# Fitting a nanobody to a STAS/SEC14 protein

A tyrosine sits on one helix of our target, a STAS/SEC14 domain-containing protein from Colwellia, amid a mix of greasy and charged side chains. The binder is a nanobody placed against this surface. Every structure and binding change here is a computational prediction, with nothing measured.

Target sequence: MESHGNYKIELVRNVVHIYPSGGFNEQGVQQLNEEIVKIAPLKIAWALLAHPQDSAGLTPEAVDEIVKFFNYISTLNCVAVGIEVSSTWQGILEKSIVGNVNIPVYINNDLSSFEHLIMQKLDRAK

Starting nanobody: QVQLVESGGGLVQVGGSLRLSCVVSGSDISVYSVGWYRQAPGKRREMVADINPLDDIKYAGSVKGRFTISRDNAKKTSYLQMNNVKPEDTGVYYCRLTGVSSYWGQGTQVTVSS

In silico complex, binder last:
Amino acid sequence: MESHGNYKIELVRNVVHIYPSGGFNEQGVQQLNEEIVKIAPLKIAWALLAHPQDSAGLTPEAVDEIVKFFNYISTLNCVAVGIEVSSTWQGILEKSIVGNVNIPVYINNDLSSFEHLIMQKLDRAK
Amino acid sequence: QVQLVESGGGLVQVGGSLRLSCVVSGSDISVYSVGWYRQAPGKRREMVADINPLDDIKYAGSVKGRFTISRDNAKKTSYLQMNNVKPEDTGVYYCRLTGVSSYWGQGTQVTVSS
Repeated sequence: MESHGNYKIELVRNVVHIYPSGGFNEQGVQQLNEEIVKIAPLKIAWALLAHPQDSAGLTPEAVDEIVKFFNYISTLNCVAVGIEVSSTWQGILEKSIVGNVNIPVYINNDLSSFEHLIMQKLDRAK
Repeated sequence: QVQLVESGGGLVQVGGSLRLSCVVSGSDISVYSVGWYRQAPGKRREMVADINPLDDIKYAGSVKGRFTISRDNAKKTSYLQMNNVKPEDTGVYYCRLTGVSSYWGQGTQVTVSS
């Protein structure tokens, strides 16, 4: 089946930023995840910061892929993940991720609540 | 679409050597961990060796010192060099790409004979 899902991606210093929008199927999540690994500075500490749009939908299979992916990039020098989401998505993502990922995953609608923690993780891993 | 094709299997005598190859198409192999797994009749599929994008390598204890995993990203190929093979090494060998989704080859049979 064709991949489904829209996103923008950029690297700012050692932080990969993604801006997903719309619905994602499993193939769409896979395509995004492959692009993240291609752009990330894998040989040094880096972090992932996601900014999904509120109305974006995820299938259960796509959520499972996200958890697998976070654990995968933890073996490739990713030291933290941040997810800036509305309260609509926060509970769903927390239930799927908490206890299942072996690096910090900060989930909040207010970037200022965790951005400094990500930067601190990056600095300590130097 | 991602495809993996194993080759190099066959009959090998105890103590002999065999080199398996896994050619990957439809993907950038450098993004994934590449693993070799094996399955003997009546047993679960088990990890044999794994190499990640940073070239960190892991081996199953039963093959450590005898098997060597490598990859050539330009040729989109992973190799498993099997030395000093034992009867317990008999099985179907699969290569696997991990990371986002699990991609498997169809497998290649290795049979160790006395």

Numbering runs sequentially along each chain, not by an antibody scheme. The tyrosine is target Tyr72, which hydrogen-bonds to the backbone of CDR1, the first of the nanobody's three binding loops. Each design makes replacements in the best design so far, the incumbent.

## 1. P53Y

Binder Pro53, in CDR2, rests against target Tyr72 and Leu76. With tyrosine there, predicted binding declines sharply. No reliable pose emerges, so we can only guess that the ring is too bulky or the loop needs proline's stiffness.

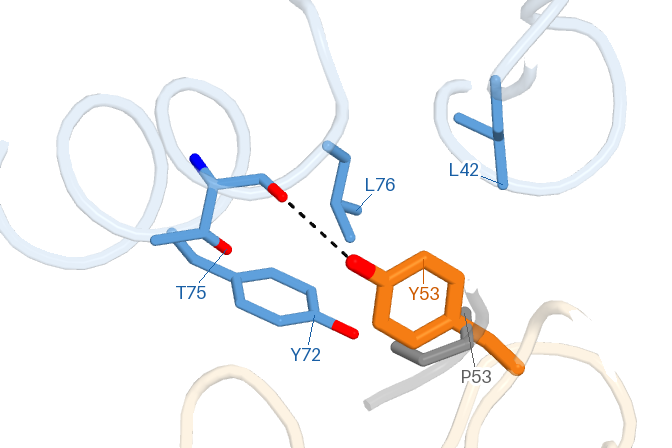
P53Y near target Tyr72 and Leu76, with the old side chain gray, the new one orange and target residues blue. In every panel, a dashed line is a polar contact in that particular model; only those that persist from model to model count as bonds in the text.

## 2. G99R

Binder Gly99, in CDR3, grazes target Lys68 and Tyr72. The computed verdict on arginine: strongly unfavorable. The complex cannot be placed with confidence; a long, positive side chain may be unwelcome so near that lysine.

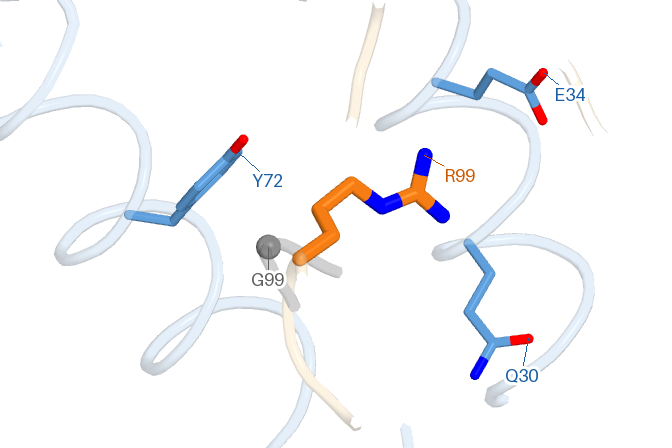
G99R with target Gln30, Glu34 and Tyr72.

## 3. V100Q

Binder Val100, in CDR3, lies against target Asn33 and Phe69. Glutamine is predicted to help binding, and this design becomes the incumbent. Gln100 contacts target Lys68 and Phe69, perhaps benefiting from its longer reach.

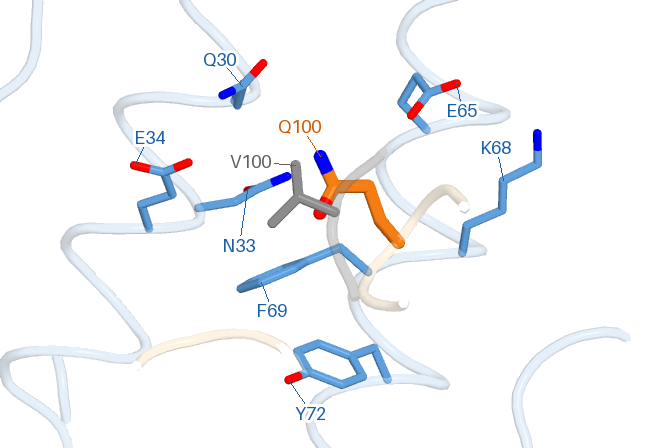
V100Q with target Asn33, Lys68 and Phe69.

## 4. D28R

Binder Asp28, in CDR1, forms a salt bridge with target Lys38. The arginine design is modelled as a far worse binder than the incumbent. Arg28 pairs with target Glu35, and hydrogen bonds appear elsewhere, but it also presses against the positive Lys38. Trading attraction for repulsion probably outweighs the gains.

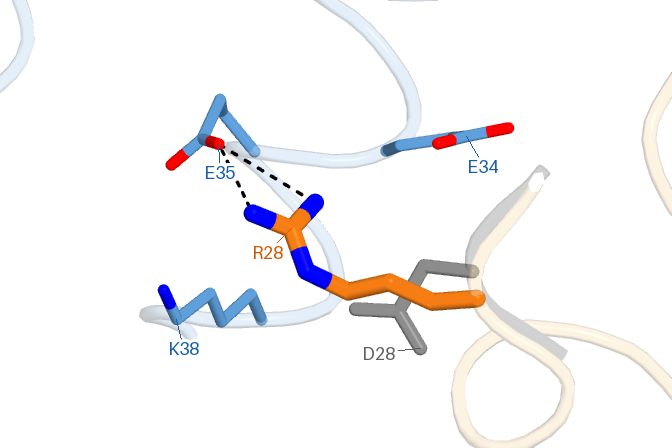
D28R with target Glu34, Glu35 and Lys38.

## 5. N52I

Binder Asn52, in CDR2, has no lasting contact with the target. When isoleucine takes its place, predicted binding falls steeply. There is no trustworthy pose to explain why, though asparagine may help shape the loop.

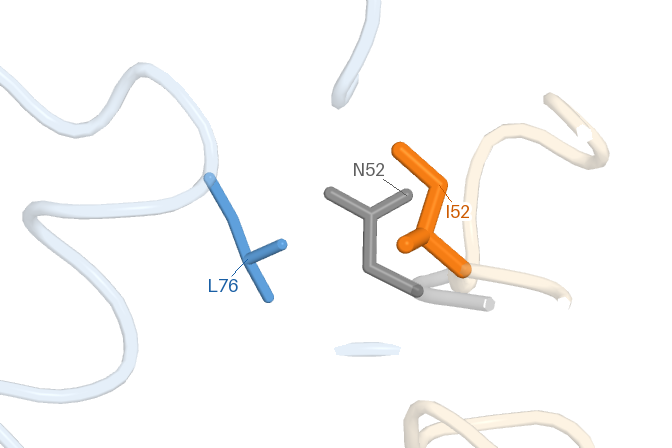
N52I with target Leu76.

## 6. D28N

This replacement keeps the shape of binder Asp28 but removes the charge that pairs with target Lys38. The prediction: unfavorable. Asn28 only brushes target Glu34 and Lys38, and a new hydrogen bond from binder Ser27 to that glutamate apparently cannot make up for the salt bridge.

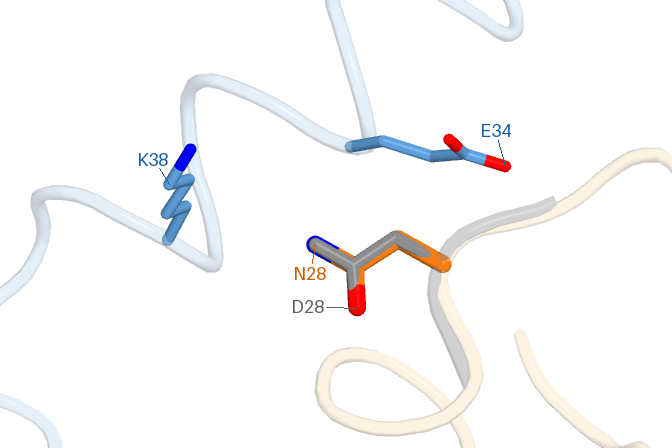
D28N with target Glu34 and Lys38.

## 7. V31F

Binder Val31, in CDR1, nestles among target Glu34, Val37 and Lys38, its backbone bonded to Tyr72. Phenylalanine is expected to hurt binding badly. All those contacts persist, so they do not explain the loss; the ring may fit awkwardly in a valine-sized space.

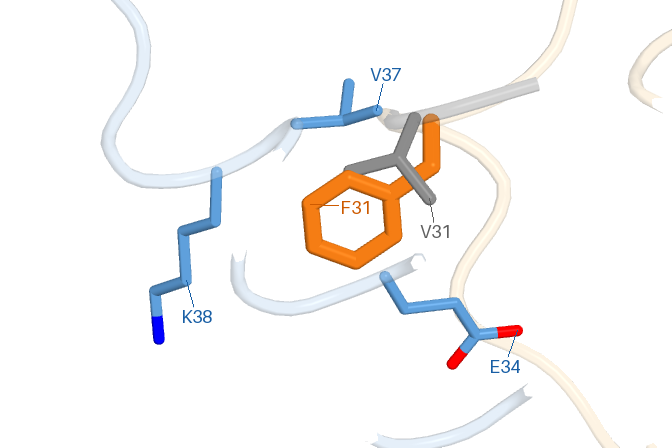
V31F with target Glu34, Val37 and Lys38.

## 8. Y32K

Binder Tyr32, in CDR1, leans on target Glu34 and hydrogen-bonds to it. The lysine design is a worse predicted binder than the incumbent. Lys32 makes a salt bridge with the same glutamate, suggesting that a flexible charge pair is worth less here than a broad, hydrogen-bonding ring.

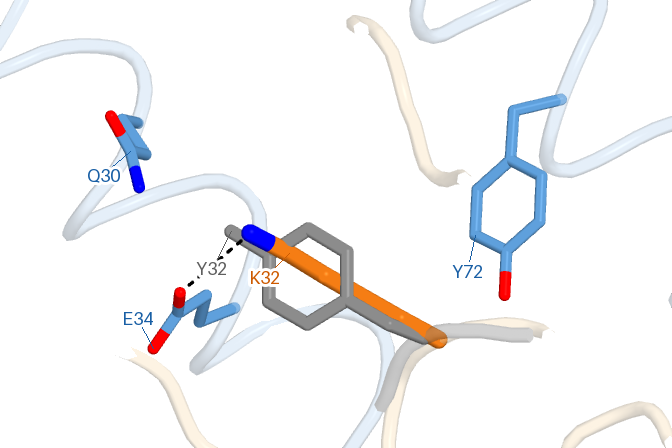
Y32K with target Gln30, Glu34 and Tyr72.

## 9. D28T

Binder Asp28, the partner of target Lys38, now becomes threonine. Once it does, computed binding drops sharply. Thr28 hardly reaches the lysine. The missing charge is a likely cause, and threonine's branched shape may add to the cost.

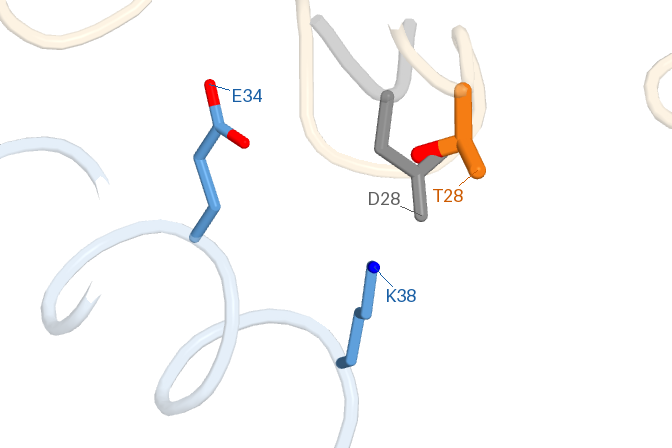
D28T with target Glu34 and Lys38.

## 10. P53I and Q100I

In the incumbent, binder Pro53 touches target Leu76, while binder Gln100 touches target Lys68 and Phe69. The forecast for isoleucine at both: highly unfavorable. Ile53 meets target Leu42 and Leu76, and Ile100 meets target Asn33, Phe69 and Tyr72, but binder Val31 loses its backbone bond to that tyrosine. That loss may matter, though neither replacement can be blamed alone.

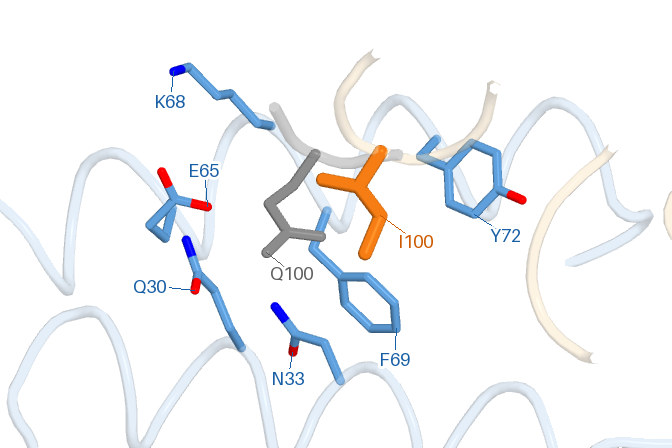
Q100I with target Asn33, Phe69 and Tyr72.

## 11. Q100V and Y103Q

Binder Gln100, lying against target Lys68 and Phe69, returns to valine, while binder Tyr103, which skims target Gln30, becomes glutamine. The pair is predicted to help binding greatly, and both are carried forward.

Val100 now sits against target Gln30, and Gln103 makes no steady contact. Binder Asp28 and Ser101 gain backbone hydrogen bonds to target Glu34 and Glu65 respectively, and binder Thr98 settles onto target Tyr72. This design differs from the start only by Y103Q, so that replacement accounts for the gain over the start. Removing the ring may let CDR3 seat better.

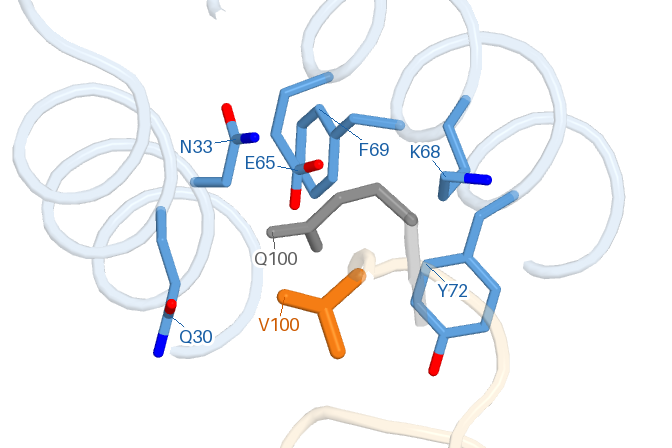
Q100V with target Gln30, Lys68 and Phe69.

## 12. N52F

Binder Asn52 now lightly touches target Leu76. The phenylalanine design is computed to bind worse than the incumbent. Phe52 finds no stable partner on the target, so its greasy surface seems to buy nothing.

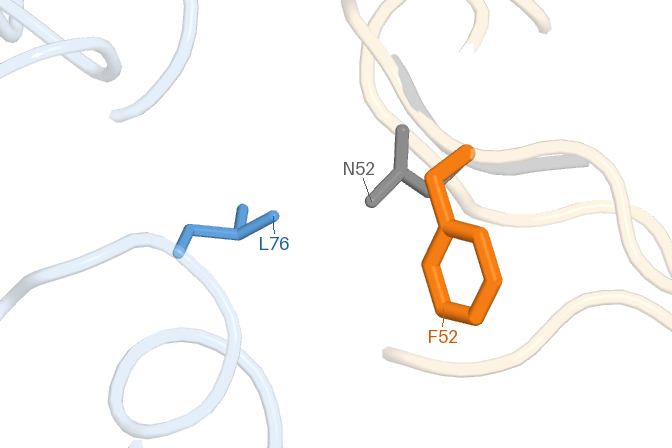
N52F with target Leu76.

## 13. S33T

Binder Ser33, in CDR1, makes a backbone hydrogen bond to target Tyr72. When threonine is introduced, predicted binding improves, giving a new incumbent. The bond remains, and binder Asn52 now rests on target Leu76. The added methyl group may nudge the neighboring loop into place.

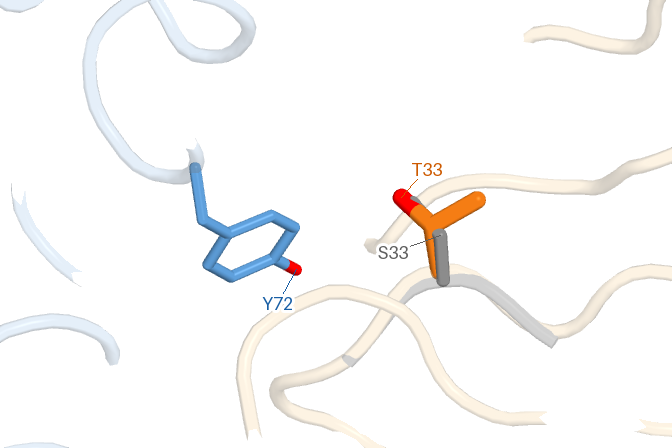
S33T with target Tyr72.

## 14. N52E and V100K

Binder Asn52 and Val100 contact target Leu76 and Gln30 respectively. The modelled effect of charging both: very unfavorable. Glu52 keeps its contact, and Lys100 hydrogen-bonds to target Gln30 and pairs with Glu34. However, binder Gly26 loses a backbone bond to target Gln30, and binder Asp28 loses its packing against target Lys38. CDR1 may be disturbed, but the two replacements' effects cannot be separated.

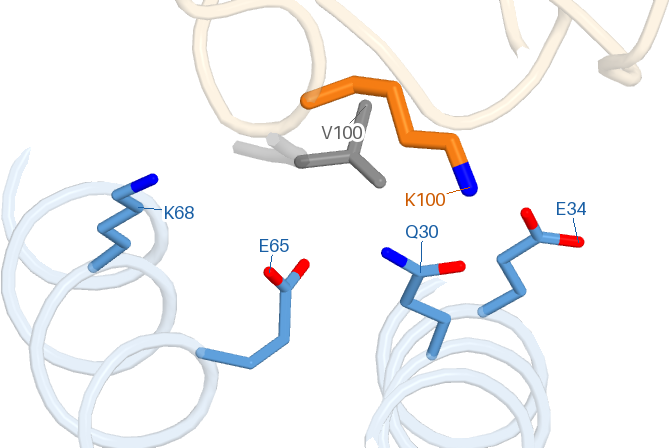
V100K with target Gln30, Glu34, Glu65 and Lys68.

## 15. T98D

Binder Thr98, in CDR3, lies against target Tyr72. Aspartate looks about neutral for predicted binding, so the incumbent stays. Asp98 keeps the contact and binder Tyr32 joins it, suggesting some tolerance for small polar side chains here.

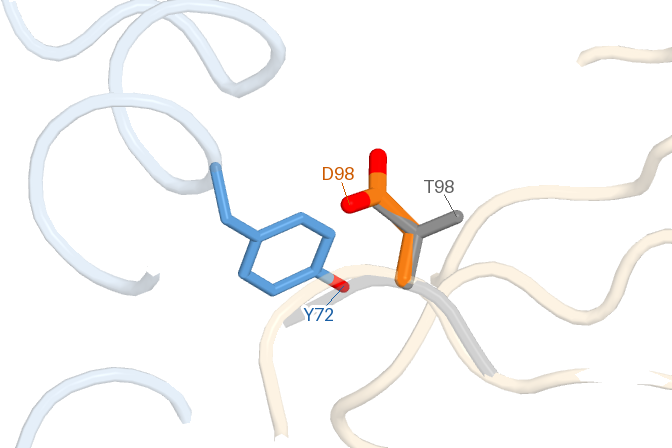
T98D with target Tyr72.

## 16. V100N

Binder Val100, resting on target Gln30, becomes asparagine. This design is predicted to be a much worse binder than the incumbent. Asn100 only grazes target Gln30, Glu34 and Glu65. It may offer neither valine's nonpolar packing nor the reach glutamine had in design 3.

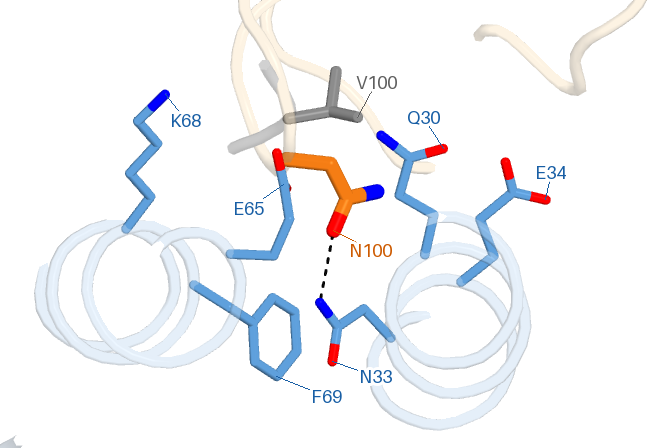
V100N with target Gln30, Glu34 and Glu65.

## 17. D28H

Binder Asp28 now holds target Glu34 by a backbone hydrogen bond and Lys38 by a salt bridge. With histidine there, modelled binding declines. His28 still lies against the lysine but makes neither bond, again pointing to the value of a negative charge.

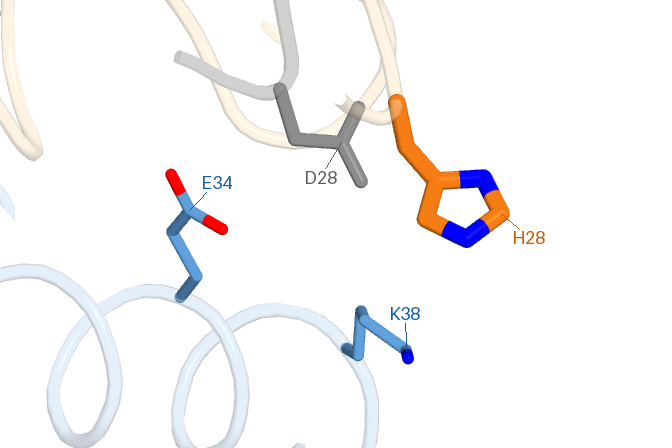
D28H with target Glu34 and Lys38.

## 18. V100A

This replacement trims binder Val100 where it meets target Gln30. The computed result: unfavorable. Ala100 has no consistent target contact, and binder Ser101 loses its backbone bond to target Glu65. Alanine is probably too small to brace the loop.

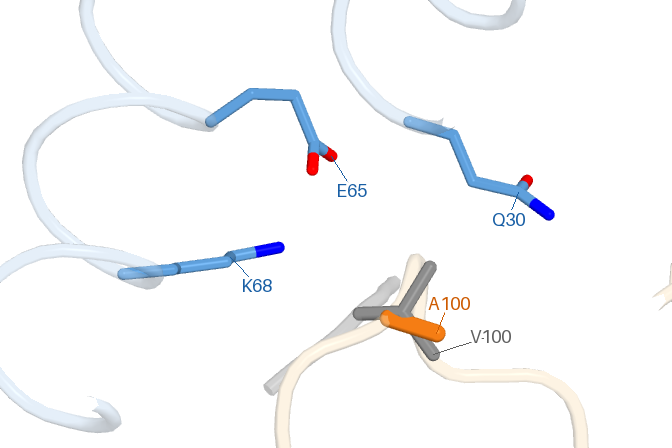
V100A with target Gln30, Glu65 and Lys68.

## What this target wants

The overall best is design 13, which carries S33T and Y103Q. It is predicted to bind far better than the start, with a confidently modelled interface.

Final nanobody: QVQLVESGGGLVQVGGSLRLSCVVSGSDISVYTVGWYRQAPGKRREMVADINPLDDIKYAGSVKGRFTISRDNAKKTSYLQMNNVKPEDTGVYYCRLTGVSSQWGQGTQVTVSS

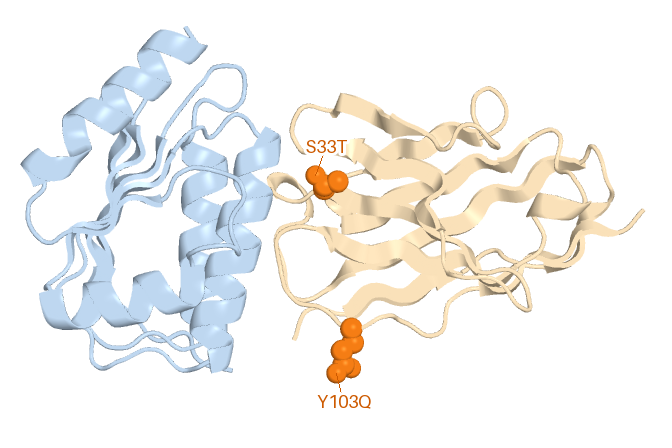
The final complex, with the target pale blue, the binder pale orange and side chains that differ from the start as orange spheres.

The predictions favor a CDR1 fitted closely to the target helix bearing Glu34 and Lys38. On the binder, that means a negative aspartate at 28, a compact valine at 31 and a hydrogen-bonding tyrosine at 32. Threonine is preferred to serine at 33, and the backbone at 31 and 33 holds target Tyr72.

In CDR2, they favor keeping Asn52 and Pro53 against target Leu76. Binder Leu54, never varied, covers target Leu42 and Lys43. In CDR3, threonine or aspartate serves at 98, and Ser101 bonds to target Glu65. Glutamine is preferred to tyrosine at binder position 103, and with it in place, valine at 100 beats alanine and asparagine.

The predictions argue against neutral or positive residues at binder position 28, bulky ones at 31, 53 and 99, and greasy ones at 52. A new salt bridge is no guarantee of progress: both lasting replacements seem to work by helping their neighbors meet the target.